Side-chain replacements in a minibinder against a DUF7678 domain-containing protein

The target is a DUF7678 domain-containing protein, with this sequence: MWSEGSIKIGSDNFRYWVKHYNEGSQYGIDKGRISKLTLKRHGETVCNYDRGWDIEPADKSTATALAILMKDYN

The starting binder has this sequence: GAGMTVPNAVGLTIIMISFDVEEELEALIREAAREGDDFVVVARIEVPSPDEDFEAIAARAEALAQRIVDENGITVKDIYVFNRVKDPNQ

Computed backbone of the complex, before any changes:
């Protein structure tokens, strides 16, 4: 199941796409329900998970956006 | 853990507000305020489609969340906006 949307943190605007399931798996973030996740800011991919970390958050704003998504979907 | 960990959001307590779940919001905020922790409120709004007018939607969501916080006499560190598209796609 794919969900998408946006997150605003201060002046930072993110677009997100998340593939998630009803149950956790070995492919999920922390064995959770999210198997794919992308965060973009100003057209740049700033976080990407695809059954494993590809691009980890490098700043606090991006890490916060990820935490919000994990709270809602993981 | 076995997988890559999420870099922590560094001491932030996140309270998710949904406009149809006001009772849980008050209890969570009162508990966080009693602890004296830094906490943020995340305003979650479902929208019918991805919208290039995100700034306008976010401003309205921030105003609504701020009003709820003010009406309950609560001090928060910040308010963030989480717009979720209502029509899930593959």
């Amino acid at each position: 199941m794919w969900s998408e949307g946006s997150i605003k943190i201060g002046s930072d605007n993110f677009r997100y796409w998340v593939k998630h399931y009803n149950e956790g798996s070995q492919y999920g973030i922390d064995k959770g329900r999210i198997s794919k996740l992308t965060l973009k800011r100003h057209g740049e991919t700033v976080c990407n998970y695809d059954r494993g970390w590809d691009i980890e958050p490098a700043d606090k704003s991006t890490a916060t956006a990820l935490a919000i998504l994990m709270k809602d979907y993981n | 853990g076995a997988g890559m960990t999420v870099p922590n959001a560094v001491g932030l307590t996140i309270i998710m507000i949904s406009f149809d779940v006001e009772e849980e919001l008050e209890a969570l905020i009162r508990e966080a305020a009693r602890e004296g922790d830094d906490f943020v409120v995340v305003a979650r709004i479902e929208v019918p489609s991805p919208d290039e007018d995100f700034e306008a939607i976010a401003a309205r969501a921030e105003a609504l969340a701020q009003r709820i916080v003010d009406e309950n006499g609560i001090t928060v560190k910040d308010i963030y906006v989480f717009n979720r598209v209502k029509d899930p796609n593959q």

All structures and effects described here are predictions from models, and none has been checked by experiment.

What does V81L, in the binder's fourth strand, do to the design? It is predicted to be damaging, so the starting design remains the incumbent, the best design so far. V81 makes a backbone-to-backbone hydrogen bond with target K8, and leucine keeps that bond while also packing against K8. The contacts do not explain the loss, but they show that an added contact need not improve a design.

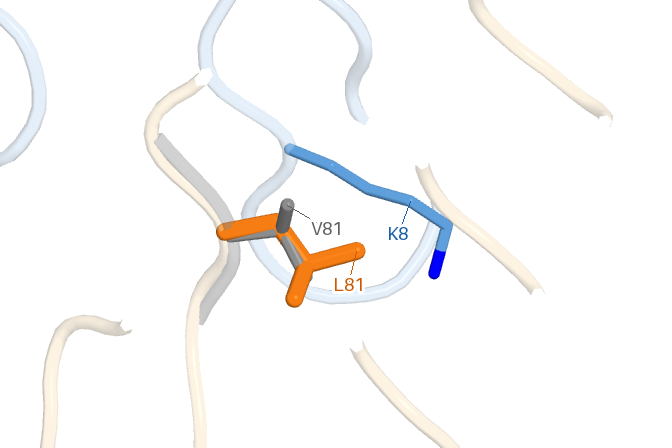
Close-up of V81L, with the old side chain in gray, the new one in orange and target K8 in blue. Dashes in these pictures mark polar contacts in a single prediction; the discussion ignores those that don't recur across predictions.

How does the loop replacement G36H fare? The variant is predicted to bind far better and becomes the incumbent. Neither glycine nor histidine has a lasting contact with the target here. Elsewhere, binder E55 comes to rest against target N13, while binder F82 loses its packing with target Y73. The benefit may be indirect, perhaps because histidine restricts a loop that glycine leaves flexible, but the contacts do not establish a cause.

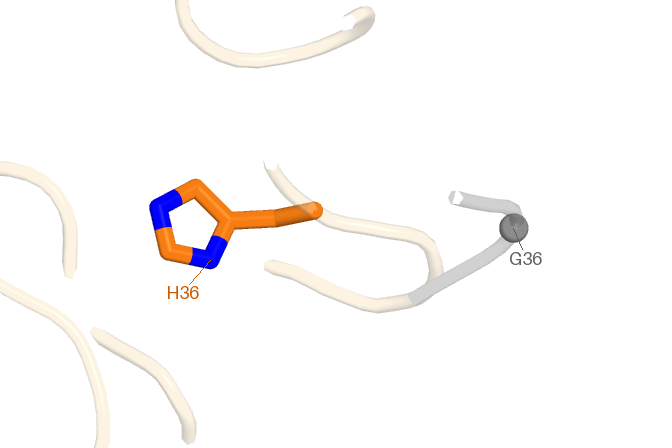
G36H, with the old binder laid onto the new pose and no target residue near enough to draw.

With H36 carried forward, does T75S in another binder loop matter? It is predicted to be tolerated, with no clear gain, and T75 stays. Serine keeps the hydroxyl group of threonine and drops its methyl group. Neither residue steadily engages the target, which fits the unchanged rank.

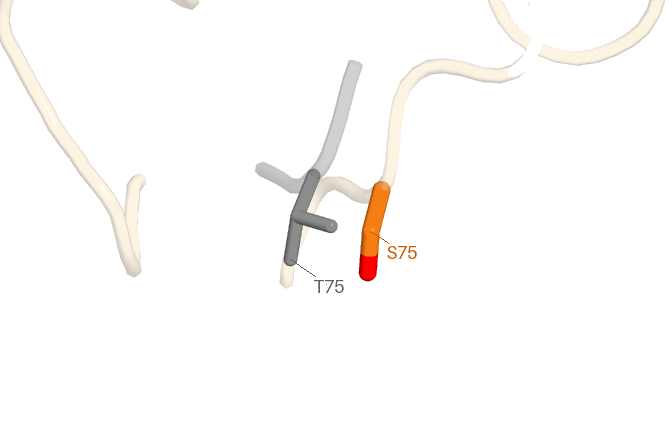
Close-up of T75S, with no target residue close enough to be shown.

What follows from R84Q in the fourth strand? The variant ranks about level with the incumbent, which is retained. Binder R84 forms a salt bridge with target D72, and it both hydrogen-bonds to and packs against target Y73. The neutral glutamine hydrogen-bonds to both, and binder N83 gains a backbone hydrogen bond to target Y16. These polar contacts may compensate, or the salt bridge may contribute little to begin with.

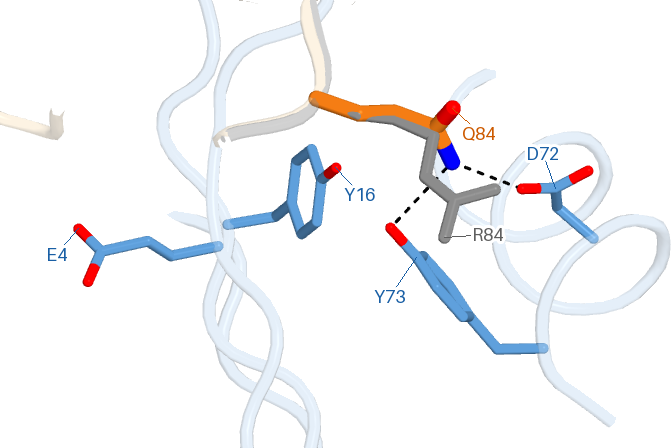
R84Q beside target E4, Y16, D72 and Y73.

Does G1L, at the binder's amino terminus, change the ranking? Hardly at all, and the incumbent keeps G1. Neither the glycine nor the leucine settles against the target, so the added hydrophobic side chain appears to have nothing there to cover.

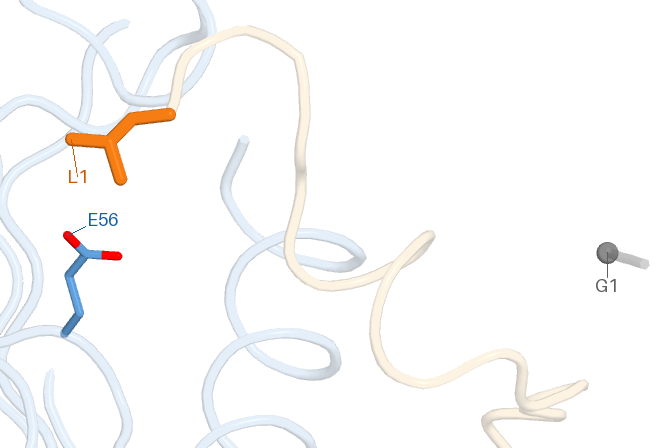
G1L and target E56, with the old binder laid onto the new pose.

What happens with V81D in the fourth strand? This step is predicted to be severely damaging, and valine stays. Whereas V81 pairs its backbone with that of target K8, the aspartate variant cannot be placed on the target with confidence, so its contacts are unknown. Aspartate is generally a poor strand former and its charge is costly to bury, either of which could disturb the pairing.

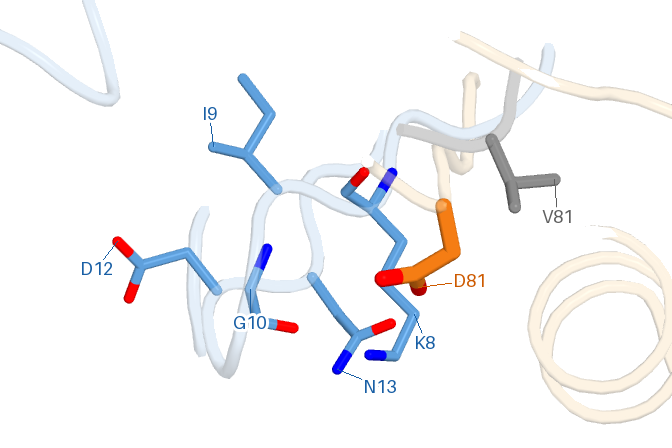
The V81D variant laid onto the earlier design's pose, with target K8, I9, G10, D12 and N13.

How does the binder respond to R84L? Leucine is predicted to be tolerated, though it does not displace the incumbent. The arginine's salt bridge to target D72 and hydrogen bond to Y73 disappear, and leucine only grazes target E4, Y16, D72 and Y73. Meanwhile, binder F82 regains its packing with Y73, and binder N83 adds a backbone hydrogen bond to Y16. Since glutamine and leucine both hold the rank, a positive charge seems dispensable here.

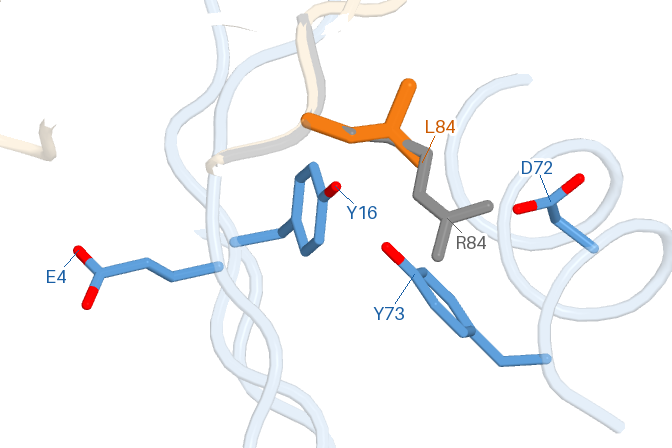
R84L among target E4, Y16, D72 and Y73.

What is the effect of F54Y in the binder's second helix? Predicted binding is about the same, so F54 remains. The phenylalanine ring lies against target S6 and R15, and tyrosine keeps both contacts while also reaching target G5. The two rings probably do much the same job, with the added hydroxyl group bringing no evident benefit.

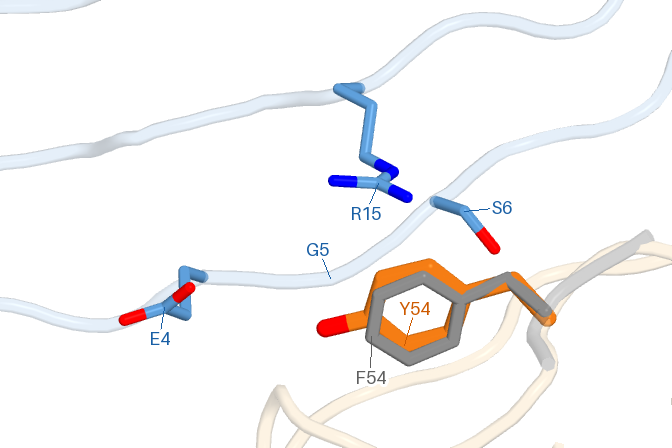
F54Y with target E4, G5, S6 and R15.

Where does A58Q, one turn along the same helix, rank? It comes out roughly even with the incumbent and is not carried forward. Alanine packs against target K8, and glutamine does so too while adding a hydrogen bond to target S6. Binder P7 also picks up a contact with target K71, but binder E55 loses its contact with target N13. The changes may offset one another, and an exposed hydrogen bond often gains little because it replaces bonds to water.

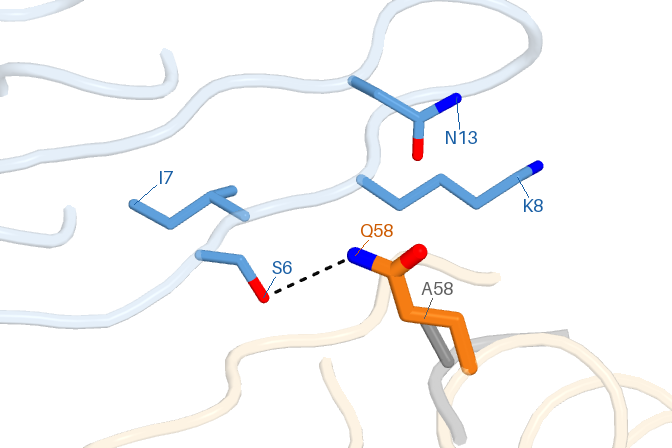
A58Q alongside target S6, I7, K8 and N13.

What does V81Q do in the fourth strand? It is predicted to be tolerated, leaving the incumbent in place. Like valine, glutamine keeps the backbone hydrogen bond with target K8. The position therefore seems to require neither a hydrophobic nor a branched side chain, and size alone cannot explain why leucine and aspartate rank lower. Their particular shape or charge may be what matters.

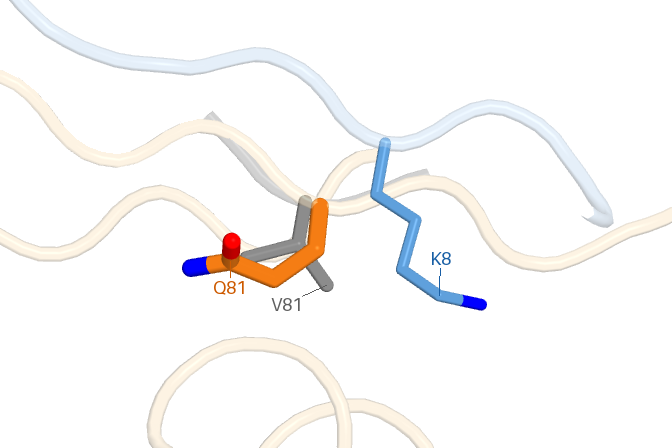
Close-up of V81Q next to target K8.

How does P7F, in the binder's first strand, compare? It is predicted to be advantageous, and this variant becomes the incumbent. Proline has no stable target contact, whereas phenylalanine packs against I68 and K71 on a target helix. Binder T5 also gains a contact with K71, and binder V10 with target K60. The ring plausibly suits the nonpolar surface formed by isoleucine and the hydrocarbon stem of lysine. Removing proline, which fits poorly in strands, may help as well.

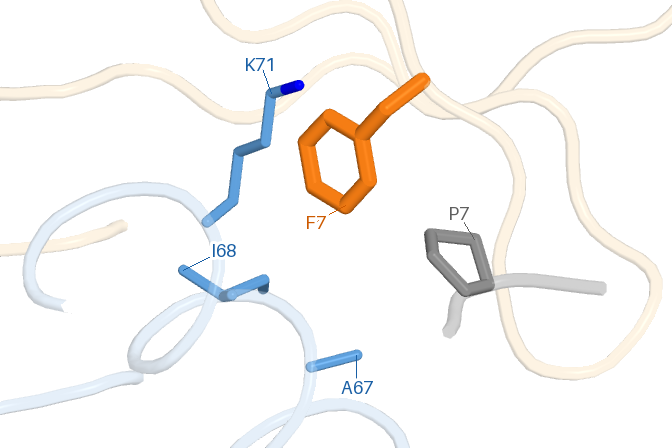
P7F with target A67, I68 and K71, the old binder being laid onto the new pose.

On a binder now carrying P7F/G36H, what comes of Q90V? The rank is essentially unchanged, and Q90 is kept. At the binder's carboxyl terminus, glutamine and valine each merely brush target M1. So faint a contact probably gives little reason to prefer a polar or a nonpolar side chain.

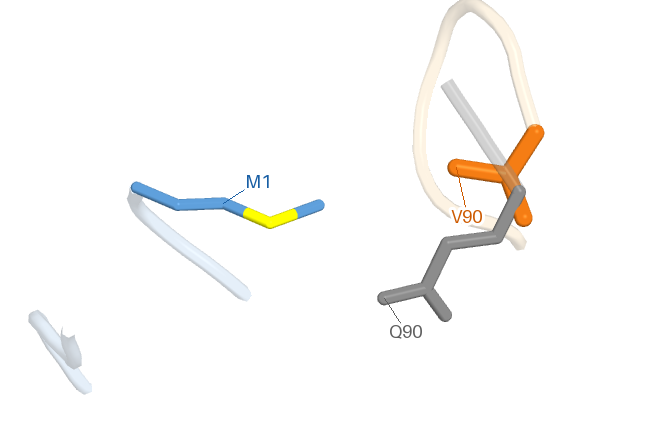
Close-up of Q90V near target M1.

Does F7I in the first strand alter predicted binding? Not appreciably, so the incumbent keeps its phenylalanine. Isoleucine rests on the same target residues, I68 and K71. An aromatic ring thus appears unnecessary, since an aliphatic side chain serves about as well. Both residues are hydrophobic and both lack proline's backbone constraint, so this step does not separate those two explanations.

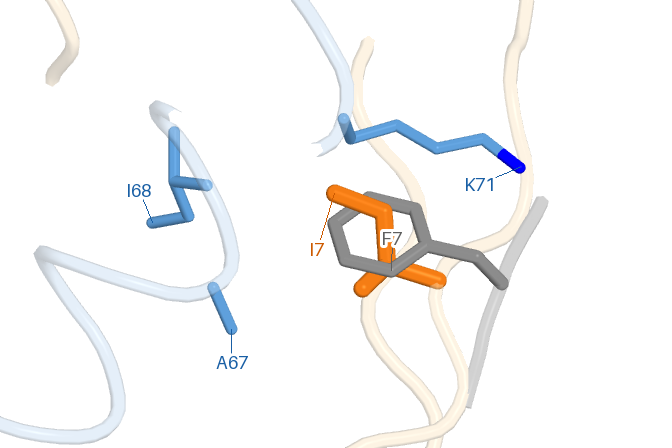
F7I facing target A67, I68 and K71.

What about L12Q in the binder's second strand? The replacement is predicted to be neutral, and the incumbent stands. Leucine and glutamine both lie against target K60. The methylene groups of glutamine may stand in for the leucine side chain, or this contact may simply carry little weight.

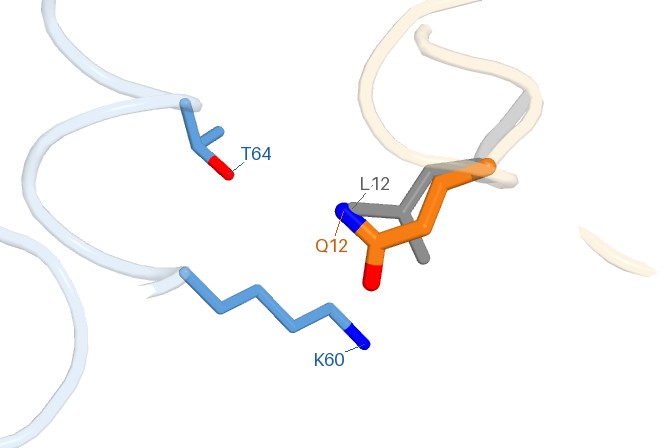
L12Q shown with target K60 and T64.

How does V10N, in the neighboring binder loop, turn out? The two designs rank about equally, and V10 stays. Valine packs against target K60, A63 and T64. Asparagine keeps the packing with K60 and A63 and adds backbone-mediated hydrogen bonds with both, but it loses T64. Trading some nonpolar contact for polar bonds seems to be an even exchange on this part of the helix.

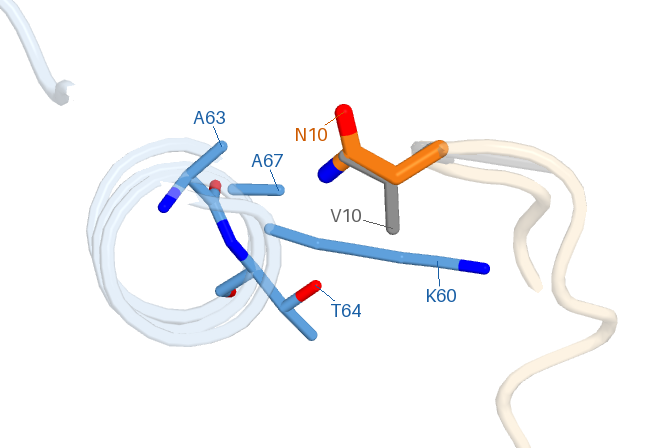
V10N beside target K60, A63, T64 and A67.

What results from F54D in the second helix? Aspartate is predicted to be tolerated, without overtaking the incumbent. In place of a ring lying on target S6 and R15, it packs against and hydrogen-bonds to S6 and forms a salt bridge with R15. A serine and an arginine offer partners to a carboxylate as well as a surface for a ring, which may be why phenylalanine, tyrosine and aspartate all serve.

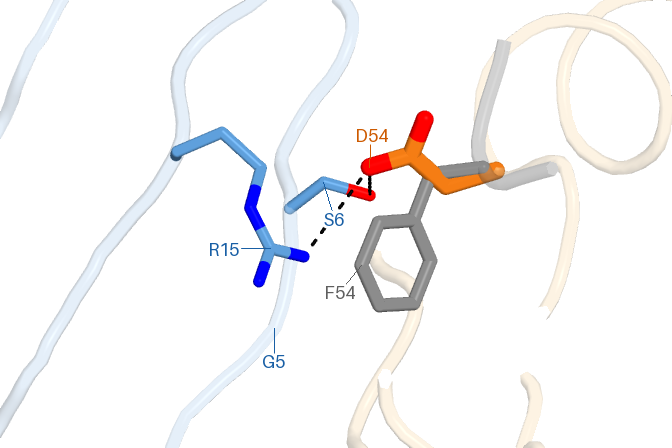
F54D with target G5, S6 and R15.

Does F82L in the fourth strand move the design up or down? It ranks about where the incumbent does, and F82 is retained. Phenylalanine reaches from I7 and Y16 on the target's strands to I68, L69 and D72 on its helix. The smaller leucine keeps only I7 and Y16. The contacts do not explain why this loss costs so little, although the remaining hydrophobic packing may be enough.

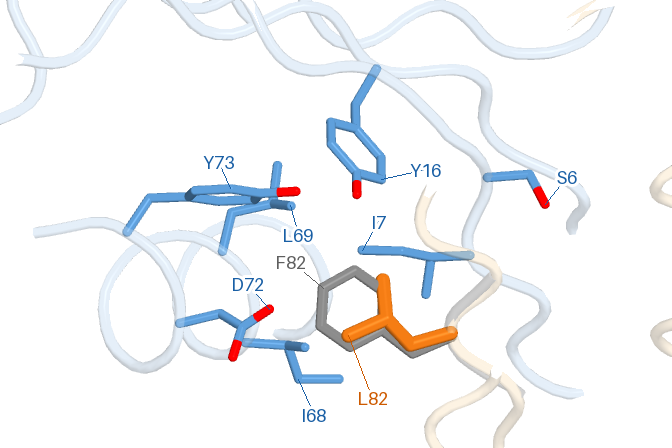
F82L amid target S6, I7, Y16, I68, L69, D72 and Y73.

What does L12N do in the second strand? Predicted binding changes little, and the incumbent keeps L12. Leucine touches target K60, while the shorter asparagine has no persistent target contact. Together with L12Q, this suggests that packing from this position onto K60 is dispensable.

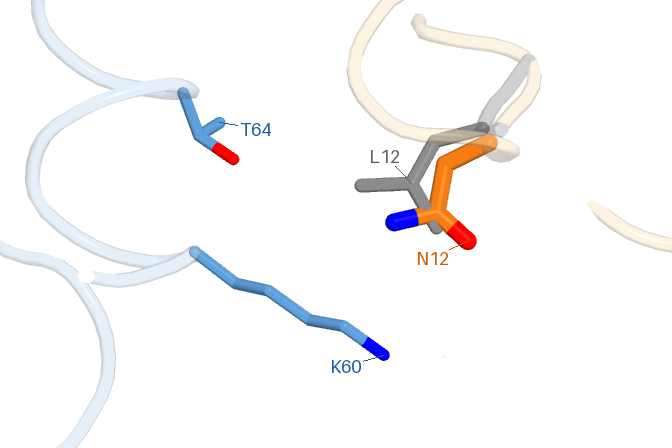
L12N shown with target K60 and T64.

The best design overall carries P7F/G36H. It ranks far higher than the start, and its interface is predicted with confidence. Its sequence is: GAGMTVFNAVGLTIIMISFDVEEELEALIREAAREHDDFVVVARIEVPSPDEDFEAIAARAEALAQRIVDENGITVKDIYVFNRVKDPNQ

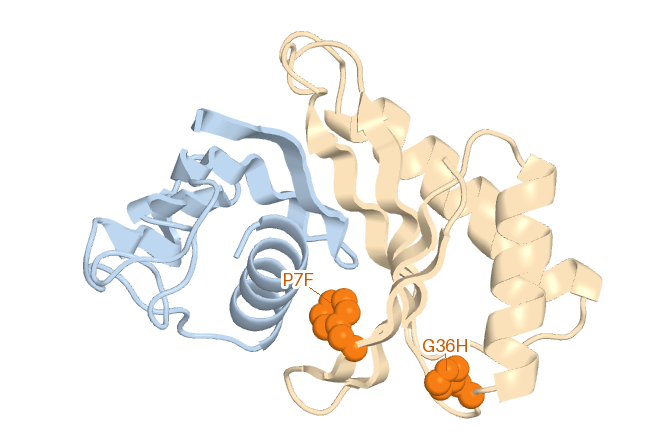
The whole final complex, with the target in pale blue, the binder in pale orange and the side chains that differ from the start as orange spheres.

Against this target, the predictions favor a binder that pairs with a target strand and covers the adjacent helix. The backbones of binder V81, N83 and V85 bond to those of target K8, S6 and E4. Binder Y80 and F82 lay hydrophobic side chains between strand and helix, and leucine also serves at position 82. Binder V42 covers target I68, while binder R44 and E62 form salt bridges with target D72 and K8, although no step tests these three positions.

The predictions also favor a hydrophobic residue such as phenylalanine or isoleucine at binder position 7, against target I68 and K71, and histidine at binder position 36, apparently for an indirect reason. Position 81 does well with valine or glutamine. Binder positions 10, 12, 54, 58 and 84 accept varied chemistry in single replacements, and new hydrogen bonds or salt bridges among them bring no clear predicted gain. The choices to avoid in the binder are proline at 7, glycine at 36, and leucine or especially aspartate at 81.